Researcher: The site on this MarR family transcriptional regulator from Pseudomonadota mixes charged, polar and nonpolar side chains. How does a small helical binder complement all three?

The target: MTDQSTCTEDLNDLPEADERLARLVRLAARGFNRSLQMRLATQNVTFGQWIFFRILWQEDGLSQRELSDRAHLTEPTAHSALTKMEELGYIVRRNIEGNRRRQHAFLTERGWQLRGLLEPLAIEANEVAVEGLTKDEQINLKRSLAKMIRNLEQDEKDAVRRGIRVPPTKGMGV

The starting 80-residue minibinder: SSESERADLGMMLLDAKIFARWAKLDVEDAEDPSPEAKRRLEQLESLAASLQRYVDILGRGGDPDPEAVARARALYKELQ

Predicted complex (target, then binder):
Amino acid sequence: MTDQSTCTEDLNDLPEADERLARLVRLAARGFNRSLQMRLATQNVTFGQWIFFRILWQEDGLSQRELSDRAHLTEPTAHSALTKMEELGYIVRRNIEGNRRRQHAFLTERGWQLRGLLEPLAIEANEVAVEGLTKDEQINLKRSLAKMIRNLEQDEKDAVRRGIRVPPTKGMGV
Amino acid sequence: SSESERADLGMMLLDAKIFARWAKLDVEDAEDPSPEAKRRLEQLESLAASLQRYVDILGRGGDPDPEAVARARALYKELQ
């Protein structure tokens, strides 16, 4: 029999009880990212390179514009990063027939092989972060975060309809 | 080559910006940020500004000061 009820810890026992949820989310996101960065460094891979690897492992052959859009980077920044990754042998860039000005990035064999080395590091960072949480607690946390994301997406849509300026997305994630 | 150096510094610049953003959150979200957190943020912002300038110089066909670039590379390695 699986216990579906969460073992709810009394919020007053948590040292973070006085923090706003937004601050806790930012601190957790920072911790996830730092934990991953430390692990990537053991493989001589930077966090910036990881961002492009993650995108390309899911969908290879993207254009520079598509990559910059998904990474939330400017095109010149993406161009510099992709050029370096090509020099390191992680990708090759090719023109698609009929478009000599738009190159698409494709993972090399080495770039694909790195998935087997790097993805377990990201999984490990996540496992460290959730240590001490039950499976039910992790599921409930994901549900709560998803609801918060939907609420904030709706808030932005409402702001657009009212003519309120919505700041553009820039940089990397949180 | 000049293009290769621009790409290398550009990748370092991307990383420095990421690290600076995280360091900034460390300082802004702390009730009493440590001197170490403040110094790290200052160093990363300075590094990013320097790298941006060198990348821009290379993009215009110029040559940034090699000793300045070497110092930026050393600082990047230290702050990684």

Modeller: It meets the site mainly with its first helix. Every structure and outcome here is computed, and none is measured. Each step alters the binder and is compared with the incumbent, the best design so far.

Researcher: What does Ser4Glu do, near the start of that helix?

Modeller: It brings a predicted loss. Ser4 hydrogen-bonds to target Glu87, whereas glutamate puts like charges together, probably unfavorably. Binder Asp15 also loses its hydrogen bond to target Thr46.

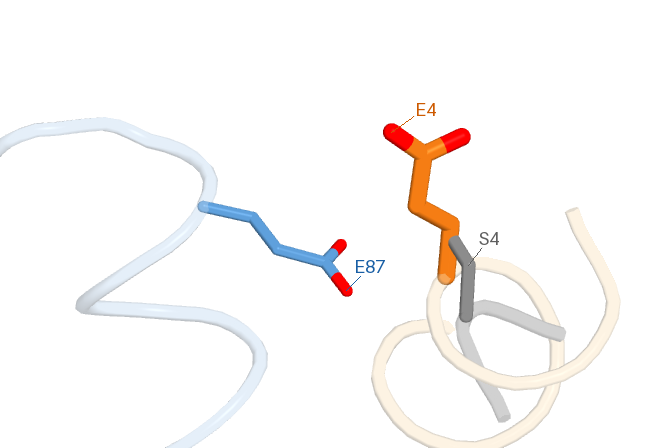
Ser4Glu beside target Glu87, with the old side chain gray, the new one orange and target residues blue. The close-ups each come from a single predicted structure, whose polar contacts are dashed; the text counts only contacts that most of the models share.

Researcher: And Asp15Leu with Arg21Lys, mid-helix?

Modeller: Predicted affinity falls sharply, with no reliable binding pose. Asp15 hydrogen-bonds to target Thr46 and the Gly48 backbone, which a leucine side chain cannot do. Binder Arg21 has no stable contact, so I suspect the leucine, though neither substitution is isolated.

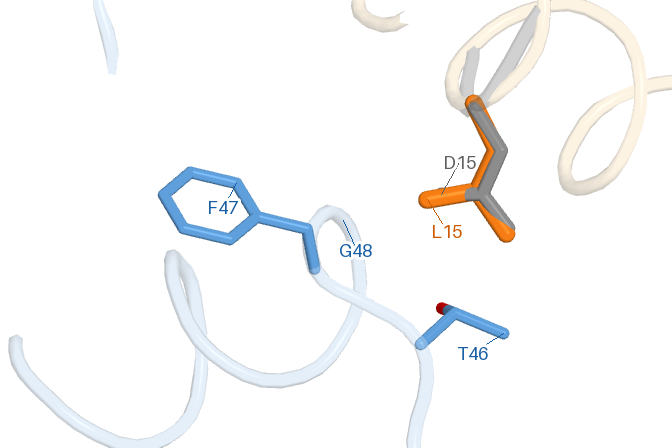
Asp15Leu with target Thr46, Phe47 and Gly48.

Researcher: What about Ile18Leu with Asp26Gln?

Modeller: The pair underperforms badly in silico and cannot be placed with confidence. Ile18 rests against target Phe47 and Met172, while Asp26 forms a salt bridge with target Arg30. Either the altered branching or the missing charge could matter.

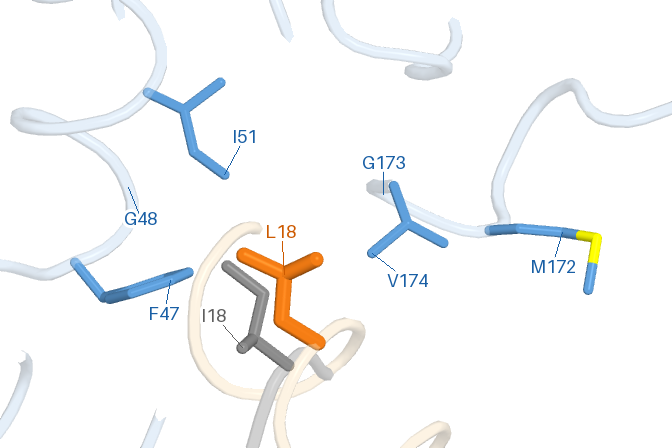
Ile18Leu with target Phe47, Ile51 and Met172.

Researcher: How do Arg6Glu and Asp8Tyr fare?

Modeller: They give a large predicted loss, again without a dependable pose. Binder Arg6 has no lasting contact, but Asp8 pairs with target Lys84, and removing that salt bridge may contribute.

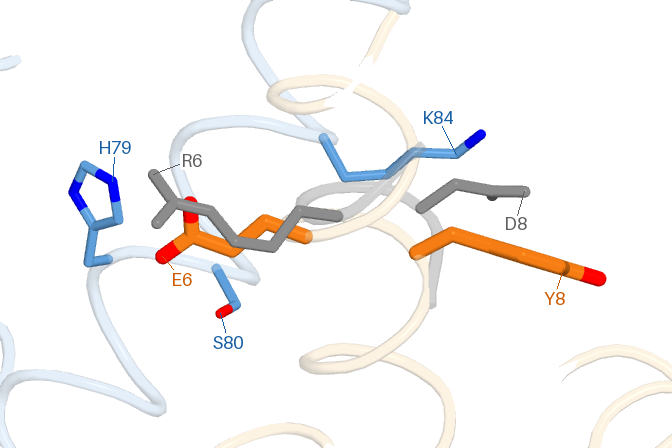
Asp8Tyr and Arg6Glu with target His79, Ser80 and Lys84.

Researcher: What happens with Ala7Ser?

Modeller: The modelled interaction gets weaker. Serine keeps alanine's packing against target Thr83 and Lys84 and adds a hydrogen bond to Glu87, but binder Asp15 loses its bond to target Thr46. A new hydrogen bond need not be a net benefit.

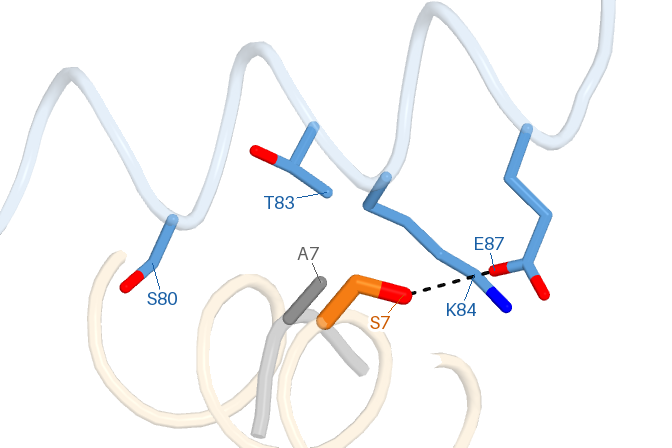
Ala7Ser with target Thr83, Lys84 and Glu87.

Researcher: And Met11Leu?

Modeller: Predicted affinity is lower. Both side chains touch target Gln49, Ala81 and Lys84, although the bond from binder Asp15 to target Thr46 disappears again. Flexible, unbranched methionine may fit this space better.

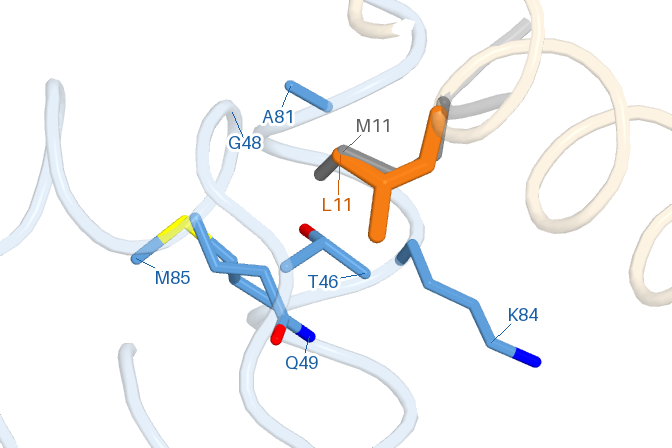
Met11Leu with target Gln49, Ala81 and Lys84.

Researcher: What about Leu25Gly, with Tyr76Leu in the third helix?

Modeller: That is a large predicted gain, and it becomes the incumbent. Leu25 only grazes target Arg26, whereas the Gly25 backbone hydrogen-bonds to target Arg30. Binder Asp26 stops packing against Arg30 but gains a salt bridge to target Arg34. Binder Asp29 gains one to Arg30, and binder Arg21 bonds to the target Gly171 backbone.

Removing bulk plausibly lets the helix settle closer. However, Tyr76Leu, which drops a faint contact with target Thr46, may share the credit.

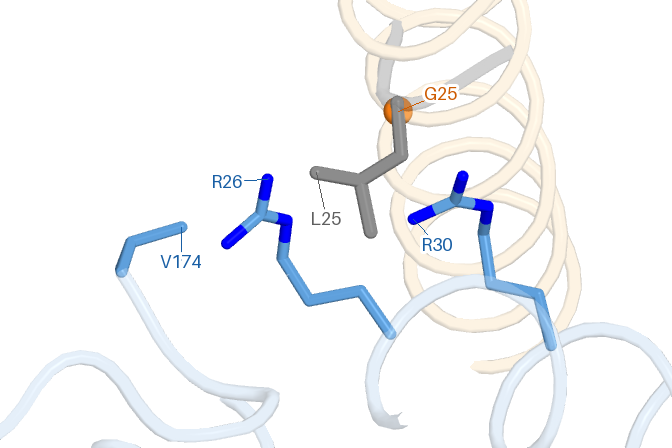
Leu25Gly with target Arg26, Arg30 and Val174.

Researcher: What does Asp15Asn do on that background?

Modeller: Predicted affinity rises, so it is carried forward. Asparagine keeps the hydrogen bonds to target Thr46 and the Gly48 backbone and adds one to the Phe47 backbone. Its amide can both donate and accept, and may be cheaper to bury than a charge.

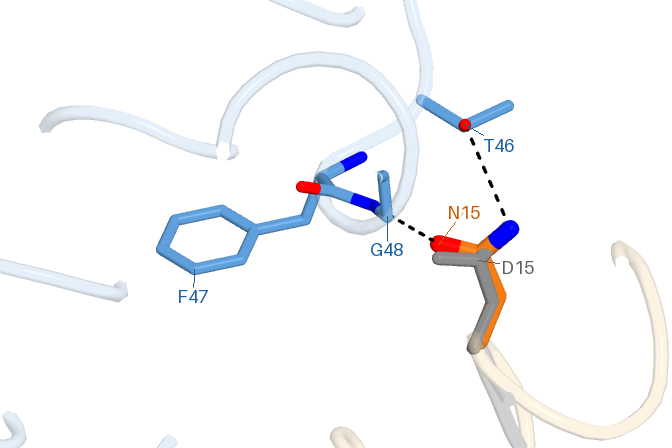
Asp15Asn with target Thr46, Phe47 and Gly48.

Researcher: And Ala7Gly with Phe19Val?

Modeller: Together they outperform the incumbent in silico and replace it. Both smaller residues make lighter contact, Gly7 with target Ser80, Thr83 and Lys84, and Val19 with target Gln37. Binder Glu3 now hydrogen-bonds to target Thr83 and binder Met11 reaches target Met85, though Asn15 loses its new backbone bond. The helix may seat better, through either substitution or both.

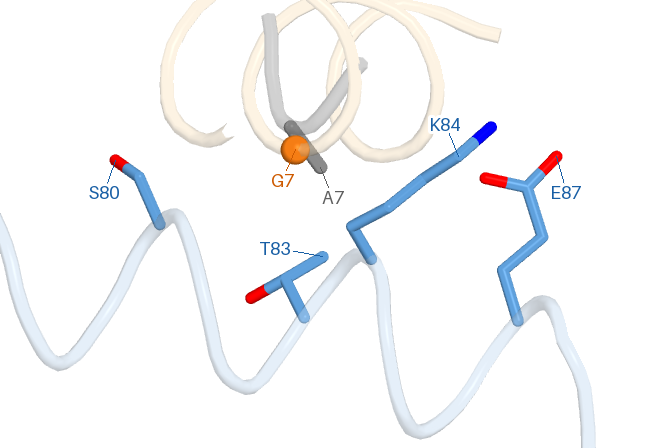
Ala7Gly with target Ser80, Thr83 and Lys84.

Researcher: How does Asp8Ile fare?

Modeller: The modelled interaction gets much weaker, and no trustworthy pose emerges. Isoleucine cannot replace the salt bridge to target Lys84. Since nothing else changes, this supports a need for the acid here.

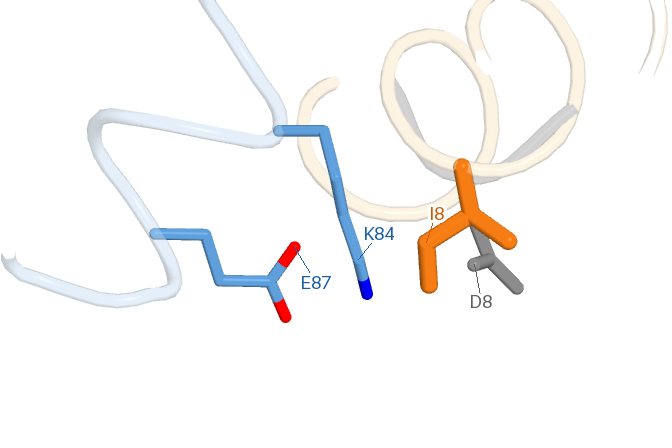
Asp8Ile with target Lys84 and Glu87.

Researcher: What about Gly25Gln?

Modeller: Predicted affinity falls steeply. Glutamine bonds to the target Arg26 backbone and leans on Arg30, and binder Asp29 picks up target Leu27. But glycine's backbone bond to Arg30 goes, as do the salt bridges from binder Asp26 to target Arg34 and from Asp29 to Arg30. The side chain seems to obstruct these pairings.

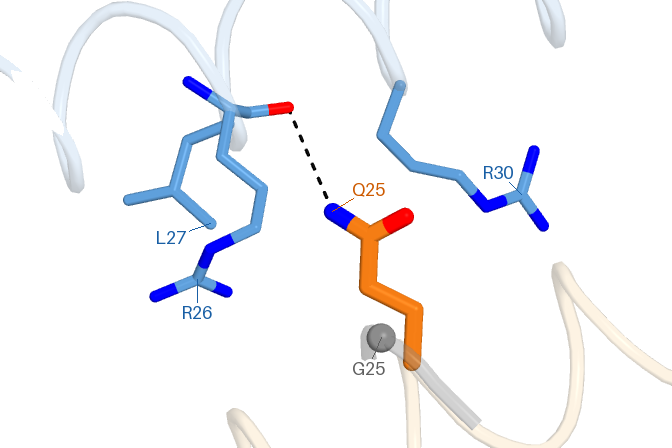
Gly25Gln with target Arg26, Leu27 and Arg30.

Researcher: And Met12Glu, with Ala48Ile in the second helix?

Modeller: The predicted loss is large. Neither binder position contacts the target steadily, before or after. Binder Glu3 loses its bond to target Thr83 and binder Trp22 gains contact with target Arg34, which hardly explains the size. The binder's own fold may be disturbed.

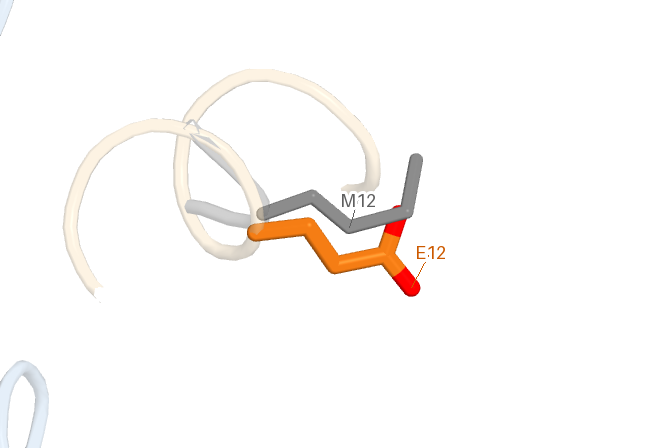
Met12Glu, with no target residue close enough to draw.

Researcher: What do Arg21Ser and Gly25Glu do?

Modeller: Predicted affinity is much lower. Arg21 packs against target Met172 in the incumbent and bonds to its backbone, and serine does neither. Glu25 trades the backbone bond to target Arg30 for a salt bridge, while binder Trp22 loses contact with Arg30 and binder Glu3 loses its bond to target Thr83. Crowding at position 25 fits the glutamine result, but the serine may also cost.

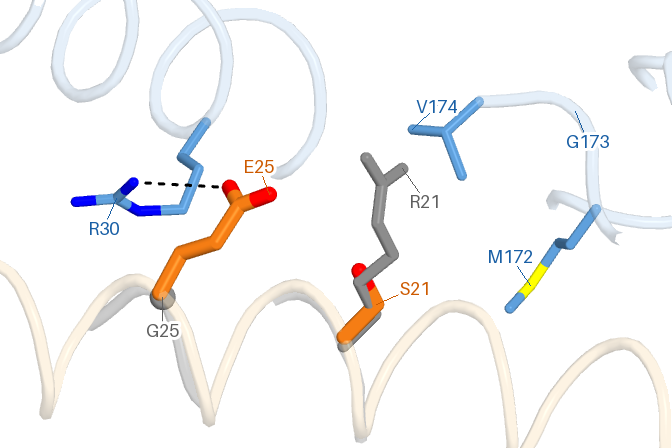
Arg21Ser and Gly25Glu with target Arg30 and Met172.

Researcher: And Gly7Arg with Met11Gln?

Modeller: They underperform heavily in silico, leaving the pose uncertain. Arginine adds bulk and positive charge beside target Lys84. Glutamine puts a polar group where methionine nestles among target Gly48, Gln49, Ala81, Lys84 and Met85. Either could be responsible.

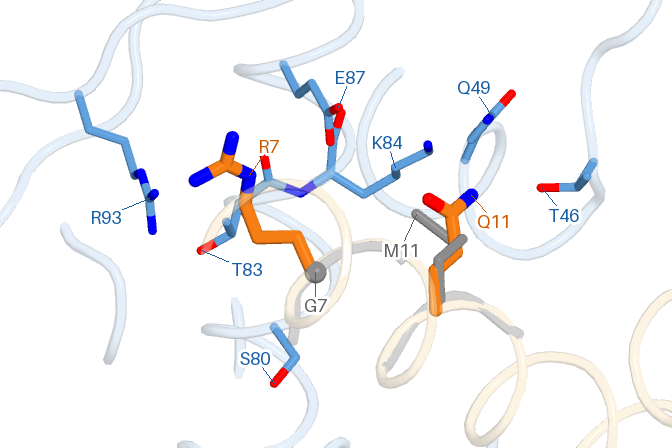
Met11Gln and Gly7Arg with target Gln49, Thr83 and Lys84.

Researcher: How about Arg21Asn with Asp26Tyr?

Modeller: The modelled interaction gets weaker. Asn21 loses target Met172, and Tyr26 merely lies against target Arg30, where aspartate pairs with both Arg30 and Arg34. Binder Arg40 also ends up near the like charge of target Arg34. Packing apparently fails to repay these losses.

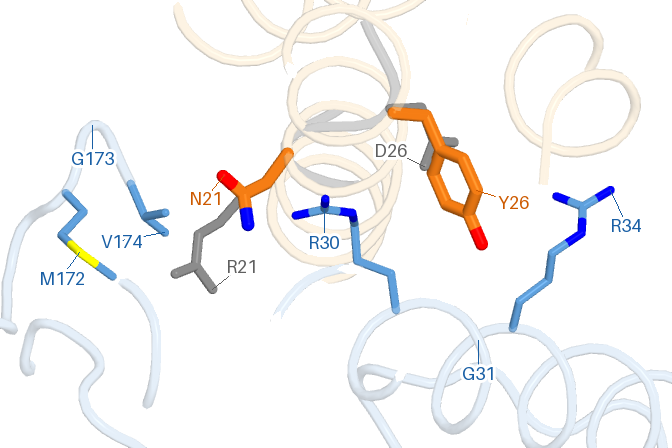
Asp26Tyr and Arg21Asn with target Arg30, Arg34 and Met172.

Researcher: What happens with Arg21Ser and Trp22Phe?

Modeller: Predicted affinity falls a long way. Ser21 gives up target Met172 and just brushes Val174. Phe22 keeps tryptophan's contacts with target Asn33, Gln37 and Phe47 but misses Arg30, although binder Asp29 gains target Leu27. Both substitutions shorten the binder's reach, and their effects cannot be separated.

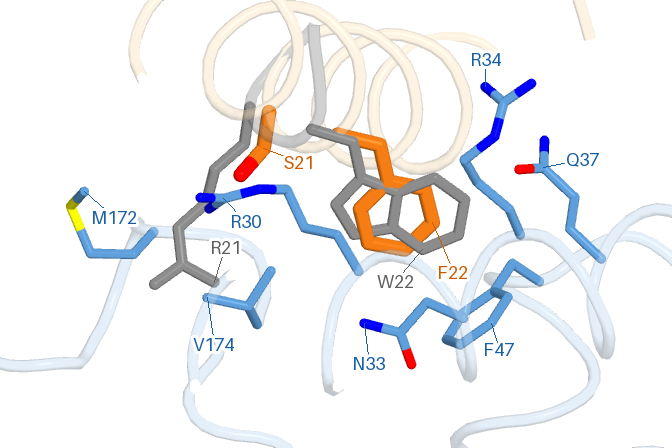
Trp22Phe and Arg21Ser with target Arg30, Phe47 and Met172.

Researcher: And Asn15Asp with Arg21Tyr?

Modeller: Predicted affinity is essentially unchanged, and the incumbent stays. Asp15 makes the same bonds to target Thr46 and Gly48 as asparagine now does. Tyr21 keeps the packing against target Met172 without the backbone bond, and binder Met11 loses target Met85. Packing may be what counts at position 21, though the two substitutions could offset each other.

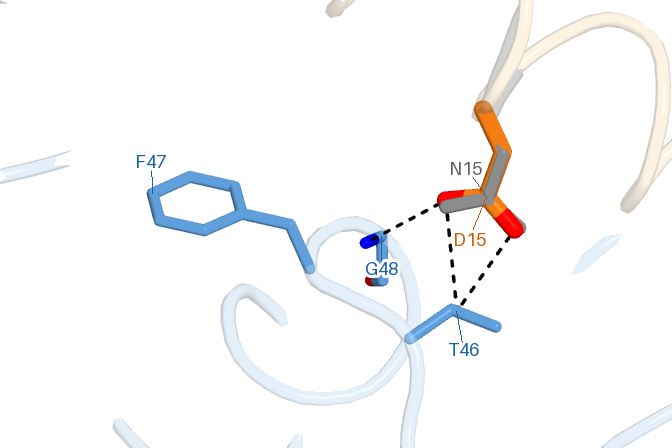
Asn15Asp with target Thr46, Phe47 and Gly48.

Researcher: What about Met11Tyr with Asp26Ser?

Modeller: There is a large predicted loss, and the binder adopts a different pose. Tyr11 leaves methionine's pocket, bonding to target Glu119 and touching Pro120 and Ile123. Ser26 has no steady partner in place of target Arg30 and Arg34. An oversized ring and lost salt bridges could each dislodge the helix.

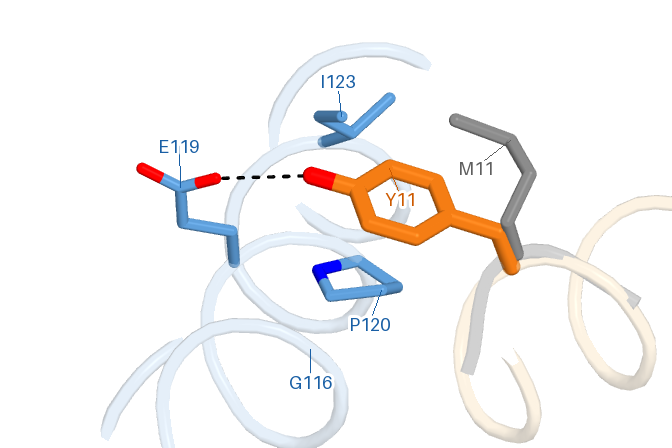
Met11Tyr with target Glu119, Pro120 and Ile123.

Researcher: Which design comes out best overall?

Modeller: The one carrying Ala7Gly, Asp15Asn, Phe19Val, Leu25Gly and Tyr76Leu. Its predicted affinity is far higher than the starting design's, and its interface is modelled with confidence.

Its sequence: SSESERGDLGMMLLNAKIVARWAKGDVEDAEDPSPEAKRRLEQLESLAASLQRYVDILGRGGDPDPEAVARARALLKELQ

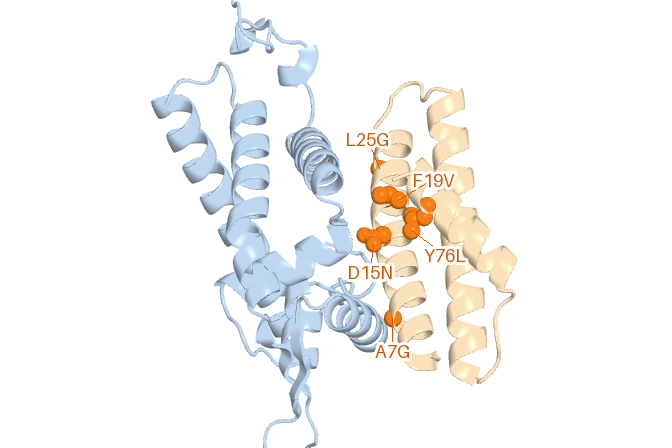
The whole final complex, with the target pale blue, the binder pale orange and side chains that differ from the start as orange spheres.

Researcher: So what does this target want from a binder?

Modeller: The predictions favor one helix with acids facing the target's basic residues: Asp8 at target Lys84, Asp26 at target Arg30 and Arg34, and Asp29 at target Arg26 and Arg30. Near its start, binder Glu3 and Ser4 hydrogen-bond to target Thr83 and Glu87.

In between, binder Met11 fills the pocket by target Ala81 and Met85, Leu14 meets target Leu73 and Thr77, and Ile18 and Trp22 cover target Phe47. Position 15 favors asparagine or aspartate for bonding to target Thr46 and Gly48, and position 21 a side chain large enough to reach target Met172. Glycine is favored at 25, and small residues at 7 and 19 do well together.

The predictions argue against bulk at 25, an acid facing target Glu87, replacing Met11 and removing the acids at 8 or 26. Evidence from paired substitutions is less certain, and Glu3, Leu14 and Asp29 are never varied, so their roles rest on modelled contacts alone.